Reading substitutions in a minibinder against a Staphylococcus auricularis serine hydrolase

The target, a serine hydrolase family protein or one domain of it: MKKMFIVHSYQATSSSHWYQWLADEMEAYGYETEVVALPDTNQPDYKAWSATLQHLIQEQLDSETIIVAHSLGVITTLDFLTNLPQIHHIKGLFLVAGFGQTLTDLPELNTFIDQCHIQYPRLSAARIMSIAASDDPVVDIAYTDELSQSLKVPTTIIEHNGHFLARDGYDRFDRLKSYIVGLIKQNNSEIGK

The starting design, a 63-residue minibinder: MSYRVEIQFYERERFEAFVRAFGTDGLTEEDPRRNIGLVVGVSIDELFALNDRFPNSRWVVRA

The predicted pose of the binder on its target:
């Protein structure tokens, strides 16, 4: 069974927003998907979040692995992937409203963020997508643009006034699913067609 | 599903490279004052290929 992981955001849980919906939808495409249950999401601790990813994901990384991350989960995931002893080549990395630096409007996260160190040359994925809302009041798009430039991918904008939260209509995320399924079918098309 | 993709280039020379690549072969609209190109009828495979070709850009993708 192919593995997918969803790394949730600050102040979210594994049942928040669109995460479990996406996990359920991906079963039809041959993926066993886990929404990572990160500890103490209202007062996140870098070492605890990093250890959680190491325990759940580190031994599951292969060329079919897909990781989806949201907001604070993005920098956490990039720190995790690029600081392992080996470089792991995965299938897909889908980064929603991500940032690679401290945020002016969320200074309470500075201690966490300052402990993250992304070693960009050690990142290896067949597809990386950096996704942003057109008007995100939590993570200004300029932060996501700067991360996208470091990743050498464009910022892919979806028209949305928000941060991809359930209260703003994101109890499902059909566009994100379409991108992931498109990646999965791209390989199948090469084999079977 | 085909996509409509608006691509904003951060640098003028990258926008000009886009116009040279697509200006006679299906580009339907552009805004040269803002370095914006438009591509319509884009499949998901073509979206991924454009992603690889023009990484230093900002995209609005509509279904």
């Amino acid at each position: 069974m192919k593995k997918m992981f969803i790394v949730h955001s600050y102040q979210a849980t594994s049942s928040s927003h669109w995460y479990q919906w996406l996990a359920d939808e991906m079963e039809a495409y041959g993926y066993e998907t886990e929404v990572v249950a990160l500890p103490d999401t209202n007062q996140p601790d870098y070492k605890a979040w990093s250890a959680t990813l190491q325990h759940l994901i580190q031994e599951q990384l292969d060329s079919e692995t897909i990781i989806v991350a949201h907001s604070l989960g993005v920098i956490t995931t990039l720190d995790f992937l690029t600081n392992l002893p080996q470089i792991h080549h995965i299938k897909g990395l889908f980064l929603v409203a991500g940032f690679g630096q401290t945020l002016t409007d969320l200074p309470e996260l500075n201690t966490f963020i300052d402990q993250c160190h992304i070693q960009y040359p050690r990142l290896s994925a067949a597809r990386i997508m950096s996704i942003a809302a057109s008007d995100d009041p939590v993570v200004d798009i300029a932060y996501t643009d700067e991360l996208s430039q470091s990743l050498k991918v464009p910022t892919t904008i979806i028209e949305h006034n928000g941060h991809f939260l359930a209260r703003d209509g994101y109890d499902r995320f059909d566009r994100l699913k379409s991108y992931i399924v498109g990646l999965i079918k791209q390989n199948n098309s090469e084999i079977g067609k | 599903m085909s996509y409509r993709v608006e691509i904003q280039f951060y640098e003028r020379e990258r926008f000009e490279a886009f116009v040279r690549a697509f200006g006679t072969d299906g580009l339907t609209e552009e805004d040269p004052r803002r370095n914006i190109g438009l591509v319509v009828g884009v499949s998901i495979d073509e979206l991924f290929a454009l992603n690889d070709r023009f990484p230093n850009s900002r995209w609005v993708v509509r279904a």

The site centers on a target strand running from Thr155 to Ile157, flanked by helices carrying Asp145 on one side and Tyr179 and Gly182 on the other. The binder's third strand pairs with that strand through backbone hydrogen bonds, while its third helix lies across the target's Pro154, Tyr179 and Gly182. Every structure and every statement about binding here comes from computation, not from experiment.

What does Val40Asp, in the binder's second strand, do to the starting design?

Result: Predicted affinity is higher, and this design becomes the running best. Neither valine nor aspartate makes steady contact with the target. The binder's Val60 newly touches the target's Glu159, but the contacts offer no clear explanation for the gain.

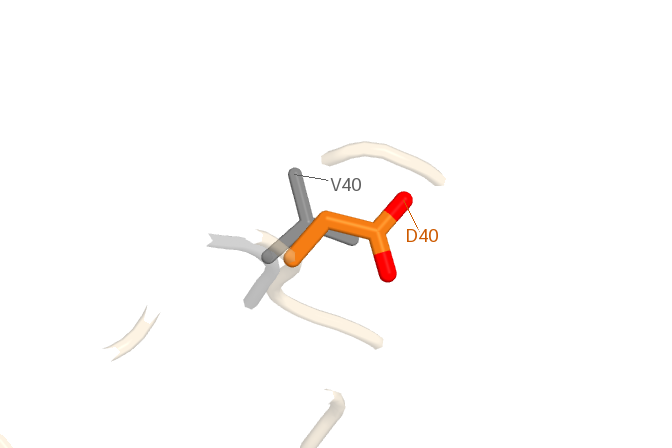
Val40Asp, with no target residue near enough to draw; close-ups show the old side chain in gray, the new one in orange and target residues in blue. Each close-up shows one of several predicted models, with close polar atoms joined by dashes; the discussion ignores those that don't recur across predictions.

How does Arg62Glu, near the end of the binder's third strand, compare with the running best?

Result: Predicted affinity is lower, so arginine stays. Arg62 lies against the target's Glu159 and forms a salt bridge with it, whereas glutamate only grazes the target's Arg175. The reversal probably costs both ways, removing an attraction and placing like charges near each other.

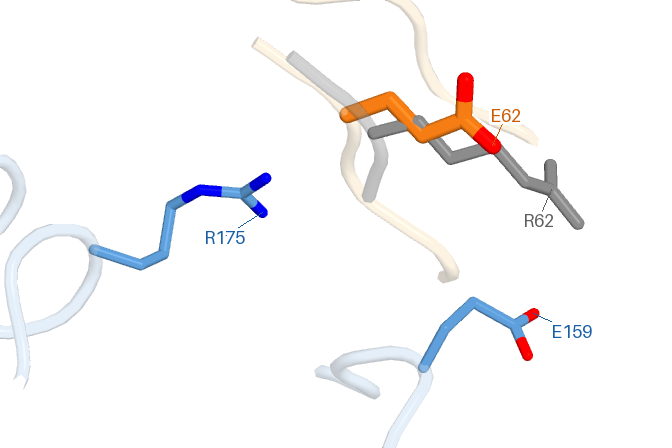
Arg62Glu with the target's Glu159 and Arg175.

What follows from Pro55Trp, in the loop leading into the binder's third strand?

Result: Predicted affinity is much lower, and proline is kept. Both residues rest against the target's Lys152 and Val153, and the binder's Asn51 even gains a hydrogen bond to the backbone of the target's Ile128. The contacts therefore do not explain the loss. Proline restricts backbone motion, so it may hold the loop in a shape that bulky tryptophan does not support.

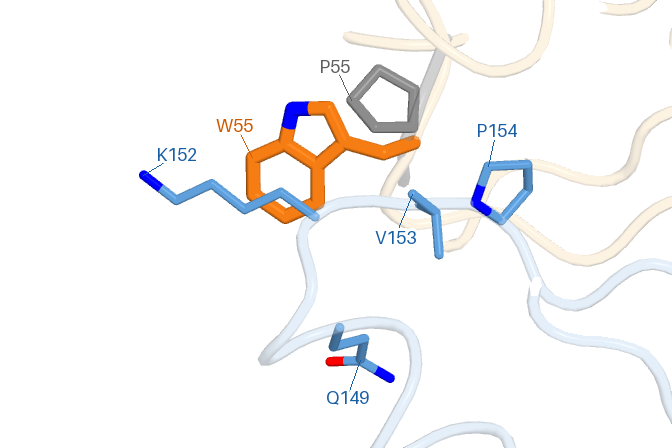
Pro55Trp with the target's Gln149, Lys152, Val153 and Pro154.

How does the binder fare with Ser57Trp/Ala63Glu, at the start of its third strand and at its C-terminus?

Result: Predicted affinity is far lower, and both substitutions are dropped. In the running best, Ser57 makes a backbone hydrogen bond with the target's Thr155, and Ala63 brushes the target's Arg175. The new design cannot be placed reliably on the target. A large ring might disturb the strand pairing, but the loss cannot be assigned to either substitution.

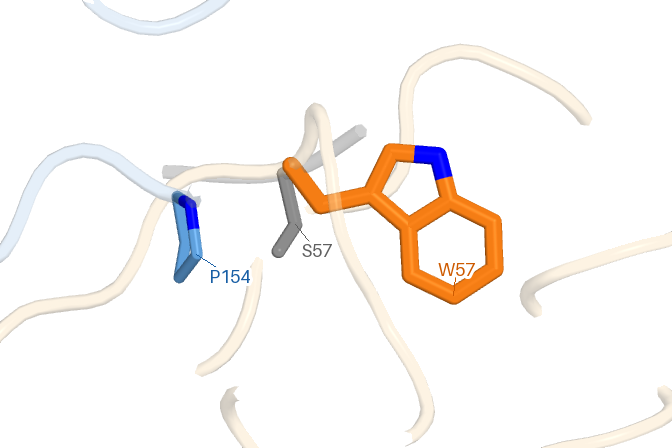
Ser57Trp with the target's Pro154.

What is the effect of Ser57Leu/Val61Glu, both in the binder's third strand?

Result: Here predicted affinity is much lower, leaving the running best as it is. Ser57 pairs with the target's Thr155, while Val61 touches Thr156 and uses its backbone to hydrogen-bond with Ile157 and Arg175. After the change, no dependable bound arrangement emerges. Trading strand-favoring valine for a charge could be costly, though the leucine may also contribute.

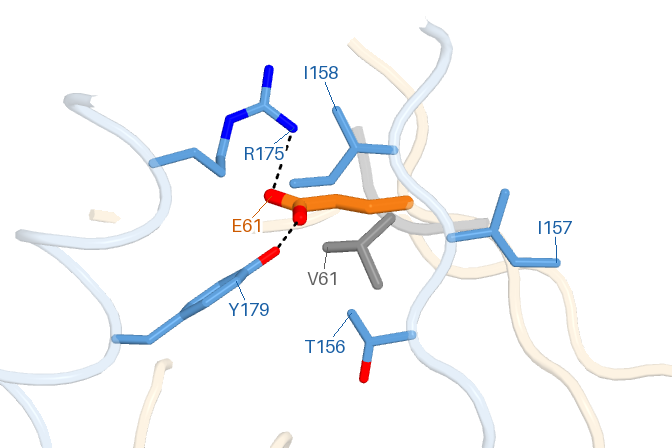
Val61Glu with the target's Thr156, Ile157, Ile158, Arg175 and Tyr179.

What does Asn51Gln do in the binder's third helix?

Result: Predicted affinity is much higher, making this the new running best. Asparagine rests against the target's Pro154. Glutamine, one carbon longer, keeps that contact and reaches Thr156 with a hydrogen bond. The binder's Phe48 also gains the target's Met129, while the binder's Leu47, Pro55 and Val60 lose touch with Tyr179, Lys152 and Glu159, respectively. The helix may settle differently, so the gain need not come from the hydrogen bond.

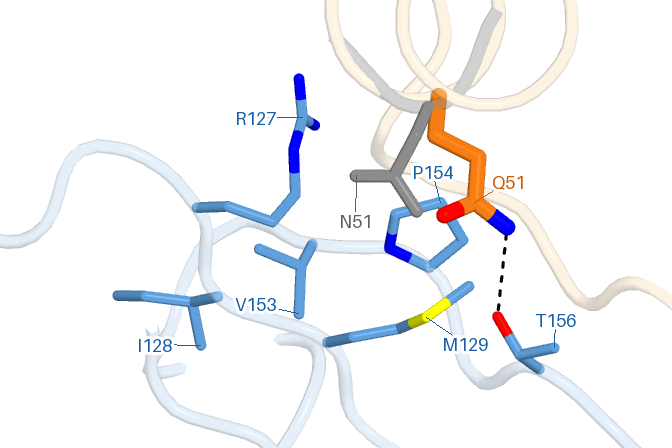
Asn51Gln with the target's Arg127, Met129, Pro154 and Thr156.

How does Arg58His/Val60Gln, on the binder's third strand, compare?

Result: The pair gives much lower predicted affinity and is set aside. Histidine still touches the target's Ile141 and Ile157, but arginine's salt bridge with Asp145 becomes a hydrogen bond. Glutamine keeps valine's contact with Ile157 while bringing a polar group to that nonpolar side chain. The binder's Arg62 also lies less closely against Glu159. Weaker charge pairing and a poorer hydrophobic match are both plausible causes, and this design does not separate them.

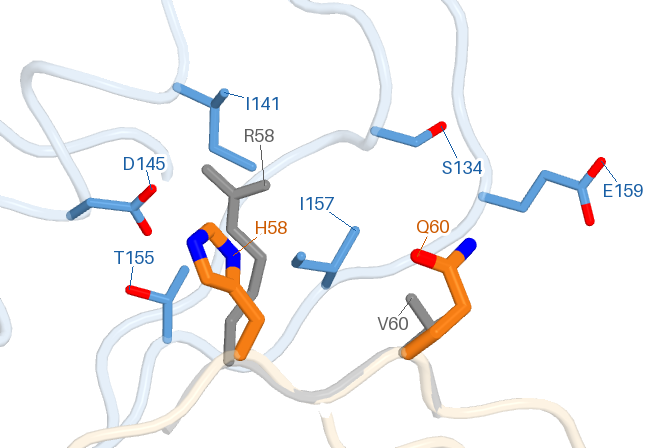
Arg58His/Val60Gln with the target's Ile141, Asp145, Ile157 and Glu159.

What happens with Trp59Met, in the middle of the binder's third strand?

Result: Predicted affinity is about the same, so the running best stands. Like tryptophan, methionine touches the target's Pro154 and makes backbone hydrogen bonds with Thr155 and Ile157. Elsewhere, the binder's Leu47 regains Tyr179, Arg58 fits closer to Asp145, and Val61 loses Thr156. The large aromatic ring appears dispensable.

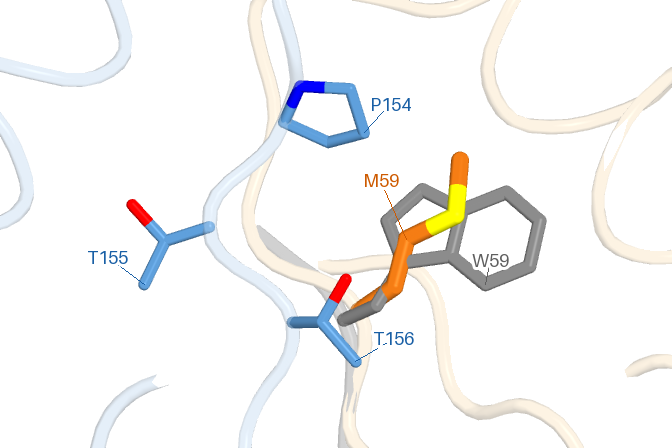
Trp59Met with the target's Pro154, Thr155 and Thr156.

What about Pro32Arg/Trp59Met, which adds a substitution in the binder's second helix?

Result: Predicted affinity is higher, and both substitutions enter the running best. The contacts shift just as they do with Trp59Met alone, and neither proline nor arginine at position 32 steadily touches the target. Since methionine alone is neutral, the gain points to Pro32Arg, at least in this pairing. Removing a proline may help the helix, but the contacts do not show a cause.

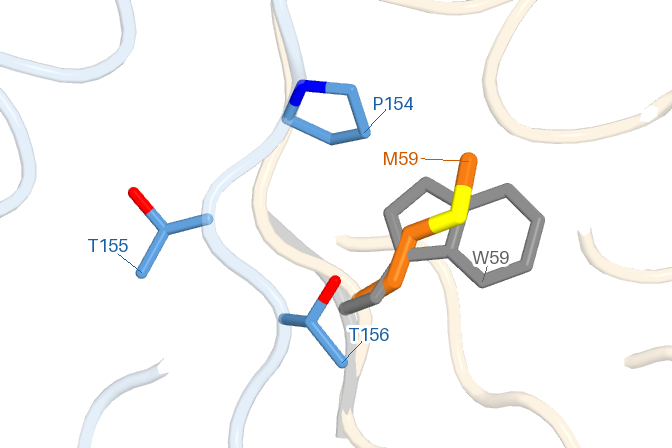
Trp59Met, made here alongside Pro32Arg, with the target's Pro154, Thr155 and Thr156.

Where does Gln51Met, in the binder's third helix, leave the design?

Result: Predicted affinity is essentially unchanged, and glutamine remains. Methionine gives up the hydrogen bond to the target's Thr156, keeps Pro154 and adds Met129. Nonpolar contact may make up for the polar one, which is evidently not essential.

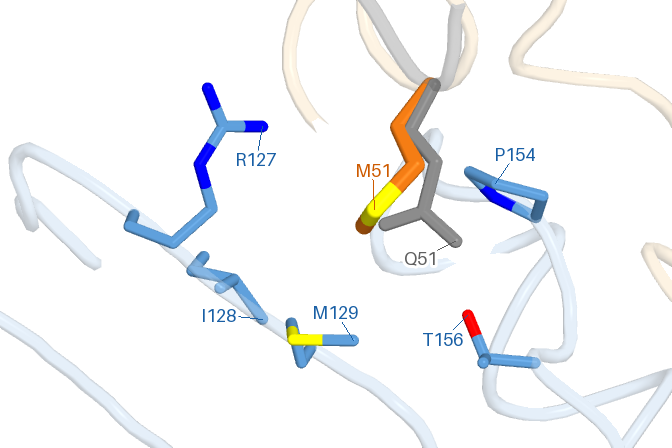
Gln51Met with the target's Met129, Pro154 and Thr156.

What comes of Ile44Tyr, earlier in the same binder helix?

Result: Predicted affinity is far lower, so isoleucine is retained. Both side chains meet the target's Tyr179 and Gly182, but with tyrosine present the binder's Tyr3 loses Tyr179 and its Arg62 fits less closely against Glu159. Glycine lets a partner approach the target helix closely, and a longer, rigid ring probably crowds this spot and displaces other contacts.

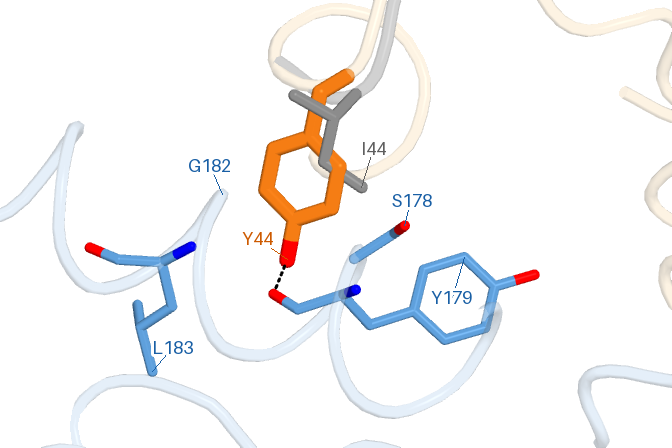
Ile44Tyr with the target's Ser178, Tyr179, Gly182 and Leu183.

How does Gln51Ile, a branched side chain in the binder's third helix, compare?

Result: Predicted affinity holds about level, and the running best keeps glutamine. Isoleucine touches the target's Met129 and Pro154 without bonding to Thr156, which the binder's Val61 now contacts. As with methionine, a hydrophobic side chain seems an adequate alternative here.

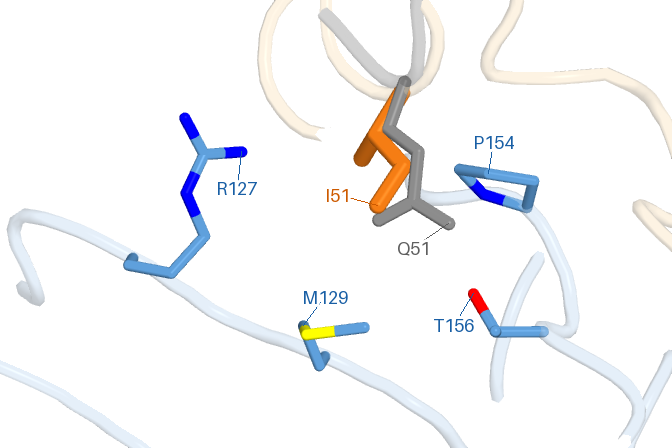
Gln51Ile with the target's Met129, Pro154 and Thr156.

What does Ser57Glu do at the start of the binder's third strand?

Result: There is no clear change in predicted affinity, and serine stays. The backbone hydrogen bond with the target's Thr155 survives, although the binder's Tyr10 slips away from Gln149 and its Pro55 from Val153. Position 57 seems to work mainly through its backbone. It accepts a longer polar side chain, which leaves open whether tryptophan and leucine or their partner substitutions cause the earlier losses.

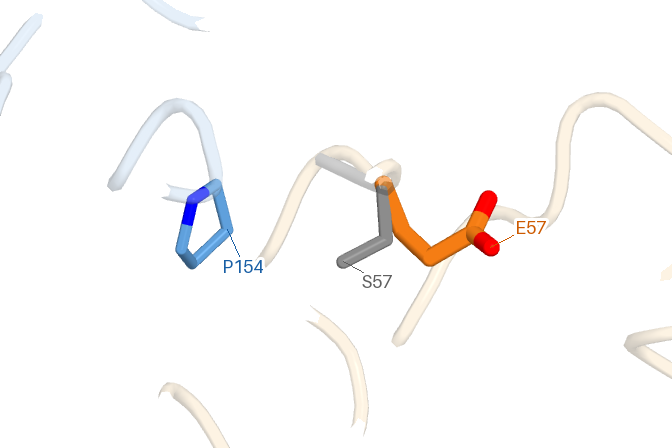
Ser57Glu with the target's Pro154.

What is the outcome of Val61Gln, farther along that binder strand?

Result: Predicted affinity is lower, and valine is kept. Glutamine preserves the backbone pairing with the target's Ile157, touches Arg175 and hydrogen-bonds to Tyr179, but valine's backbone bond to Arg175 is gone. The binder's Ile44 loses Tyr179, Phe48 loses Gly182 and Tyr10 loses Gln149, while Asp45 gains contact with Gln186. A long polar side chain seems to unsettle the neighboring hydrophobic contacts, a reading that also fits the design containing Val61Glu.

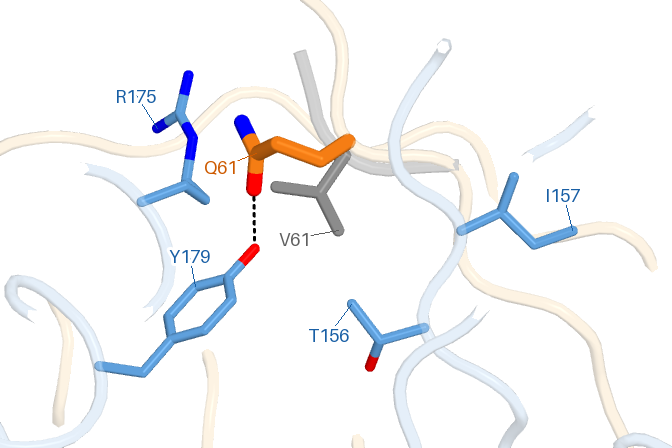
Val61Gln with the target's Thr156, Ile157, Arg175 and Tyr179.

How does the design respond to Val60Ile, at the adjacent binder position?

Result: Predicted affinity is much the same, so valine remains. Both residues lie against the target's Ile157. Each is branched, nonpolar and well suited to a strand, and the extra carbon brings no new contact.

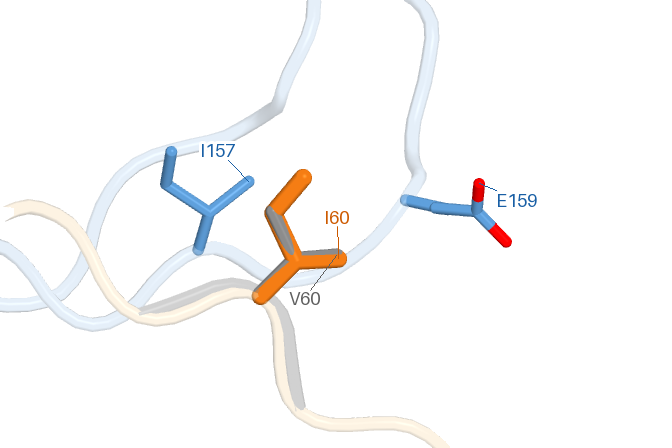
Val60Ile with the target's Ile157 and Glu159.

What does Met59Phe do in the middle of the binder's third strand?

Result: Predicted affinity stays about where it is, and methionine is retained. Phenylalanine keeps the contact with the target's Pro154 and the backbone bonds with Thr155 and Ile157, though the binder's Arg58 sits less snugly against Asp145. Tryptophan, methionine and phenylalanine all seem able to cover the proline.

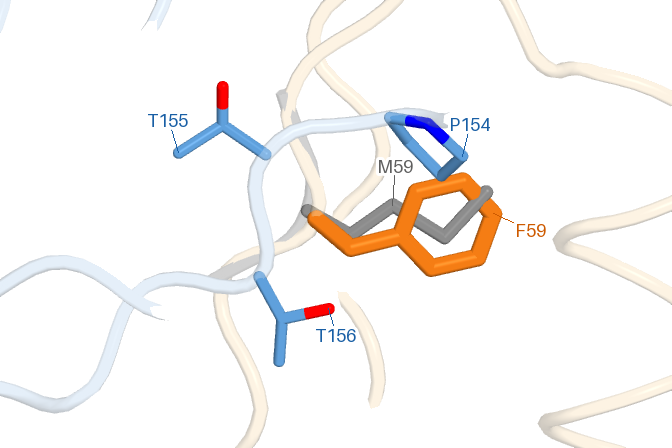
Met59Phe with the target's Pro154, Thr155 and Thr156.

What follows from Tyr3Leu/Gln51Asn, in the binder's first strand and third helix?

Result: Predicted affinity is roughly unchanged, and neither substitution is carried forward. Leucine loses tyrosine's contacts with the target's Arg175 and Tyr179, and asparagine keeps Pro154 but no longer bonds to Thr156. The binder's Ile44 shifts from Gly182 to Ser178. Given the large earlier gain from Asn51Gln, the contacts do not explain this tie. The substitutions may offset each other, or position 51 may matter less on this background.

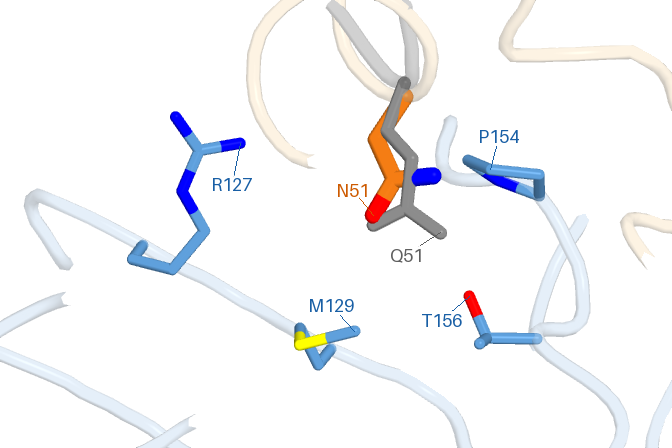
Gln51Asn with the target's Arg127, Met129, Pro154 and Thr156.

The best design overall carries Pro32Arg/Val40Asp/Asn51Gln/Trp59Met. Its predicted affinity is much higher than that of the starting design, and its interface is modelled with confidence.

Its sequence: MSYRVEIQFYERERFEAFVRAFGTDGLTEEDRRRNIGLVDGVSIDELFALQDRFPNSRMVVRA

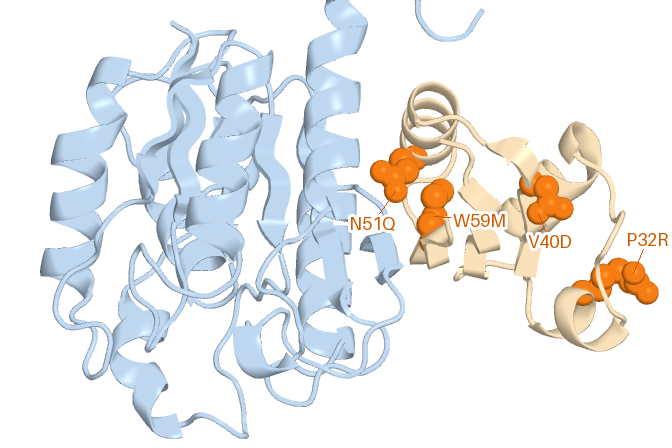
The final complex, with the target in pale blue, the binder in pale orange and the side chains that differ from the start as orange spheres.

The predictions favor a binder whose positions 57, 59 and 61 pair through their backbones with the target's Thr155 and Ile157. Along that strand, they favor arginine at 58 and 62, facing the target's Asp145 and Glu159, a sizable hydrophobic residue at 59 over Pro154, valine or isoleucine at 60, and valine at 61. Serine or glutamate serves at 57, and proline is preferred at 55.

On the binder's third helix, the predictions favor compact, nonpolar Ile44 against the target's Tyr179 and Gly182, and glutamine, methionine or isoleucine at 51 beside Pro154. The binder's Leu47 and Phe48 add hydrophobic contact, Asp52 pairs with the target's Arg127, and Tyr10 bonds to Asp145, though none of these is varied. Away from the interface, Asp40 and Arg32 are favored for reasons the contacts do not reveal.

The predictions disfavor bulky aromatic rings at binder positions 44 and 55, a negative charge at 62 and a long polar side chain at 61. They also count against the pairs Arg58His/Val60Gln, Ser57Trp/Ala63Glu and Ser57Leu/Val61Glu, without showing how much each member contributes.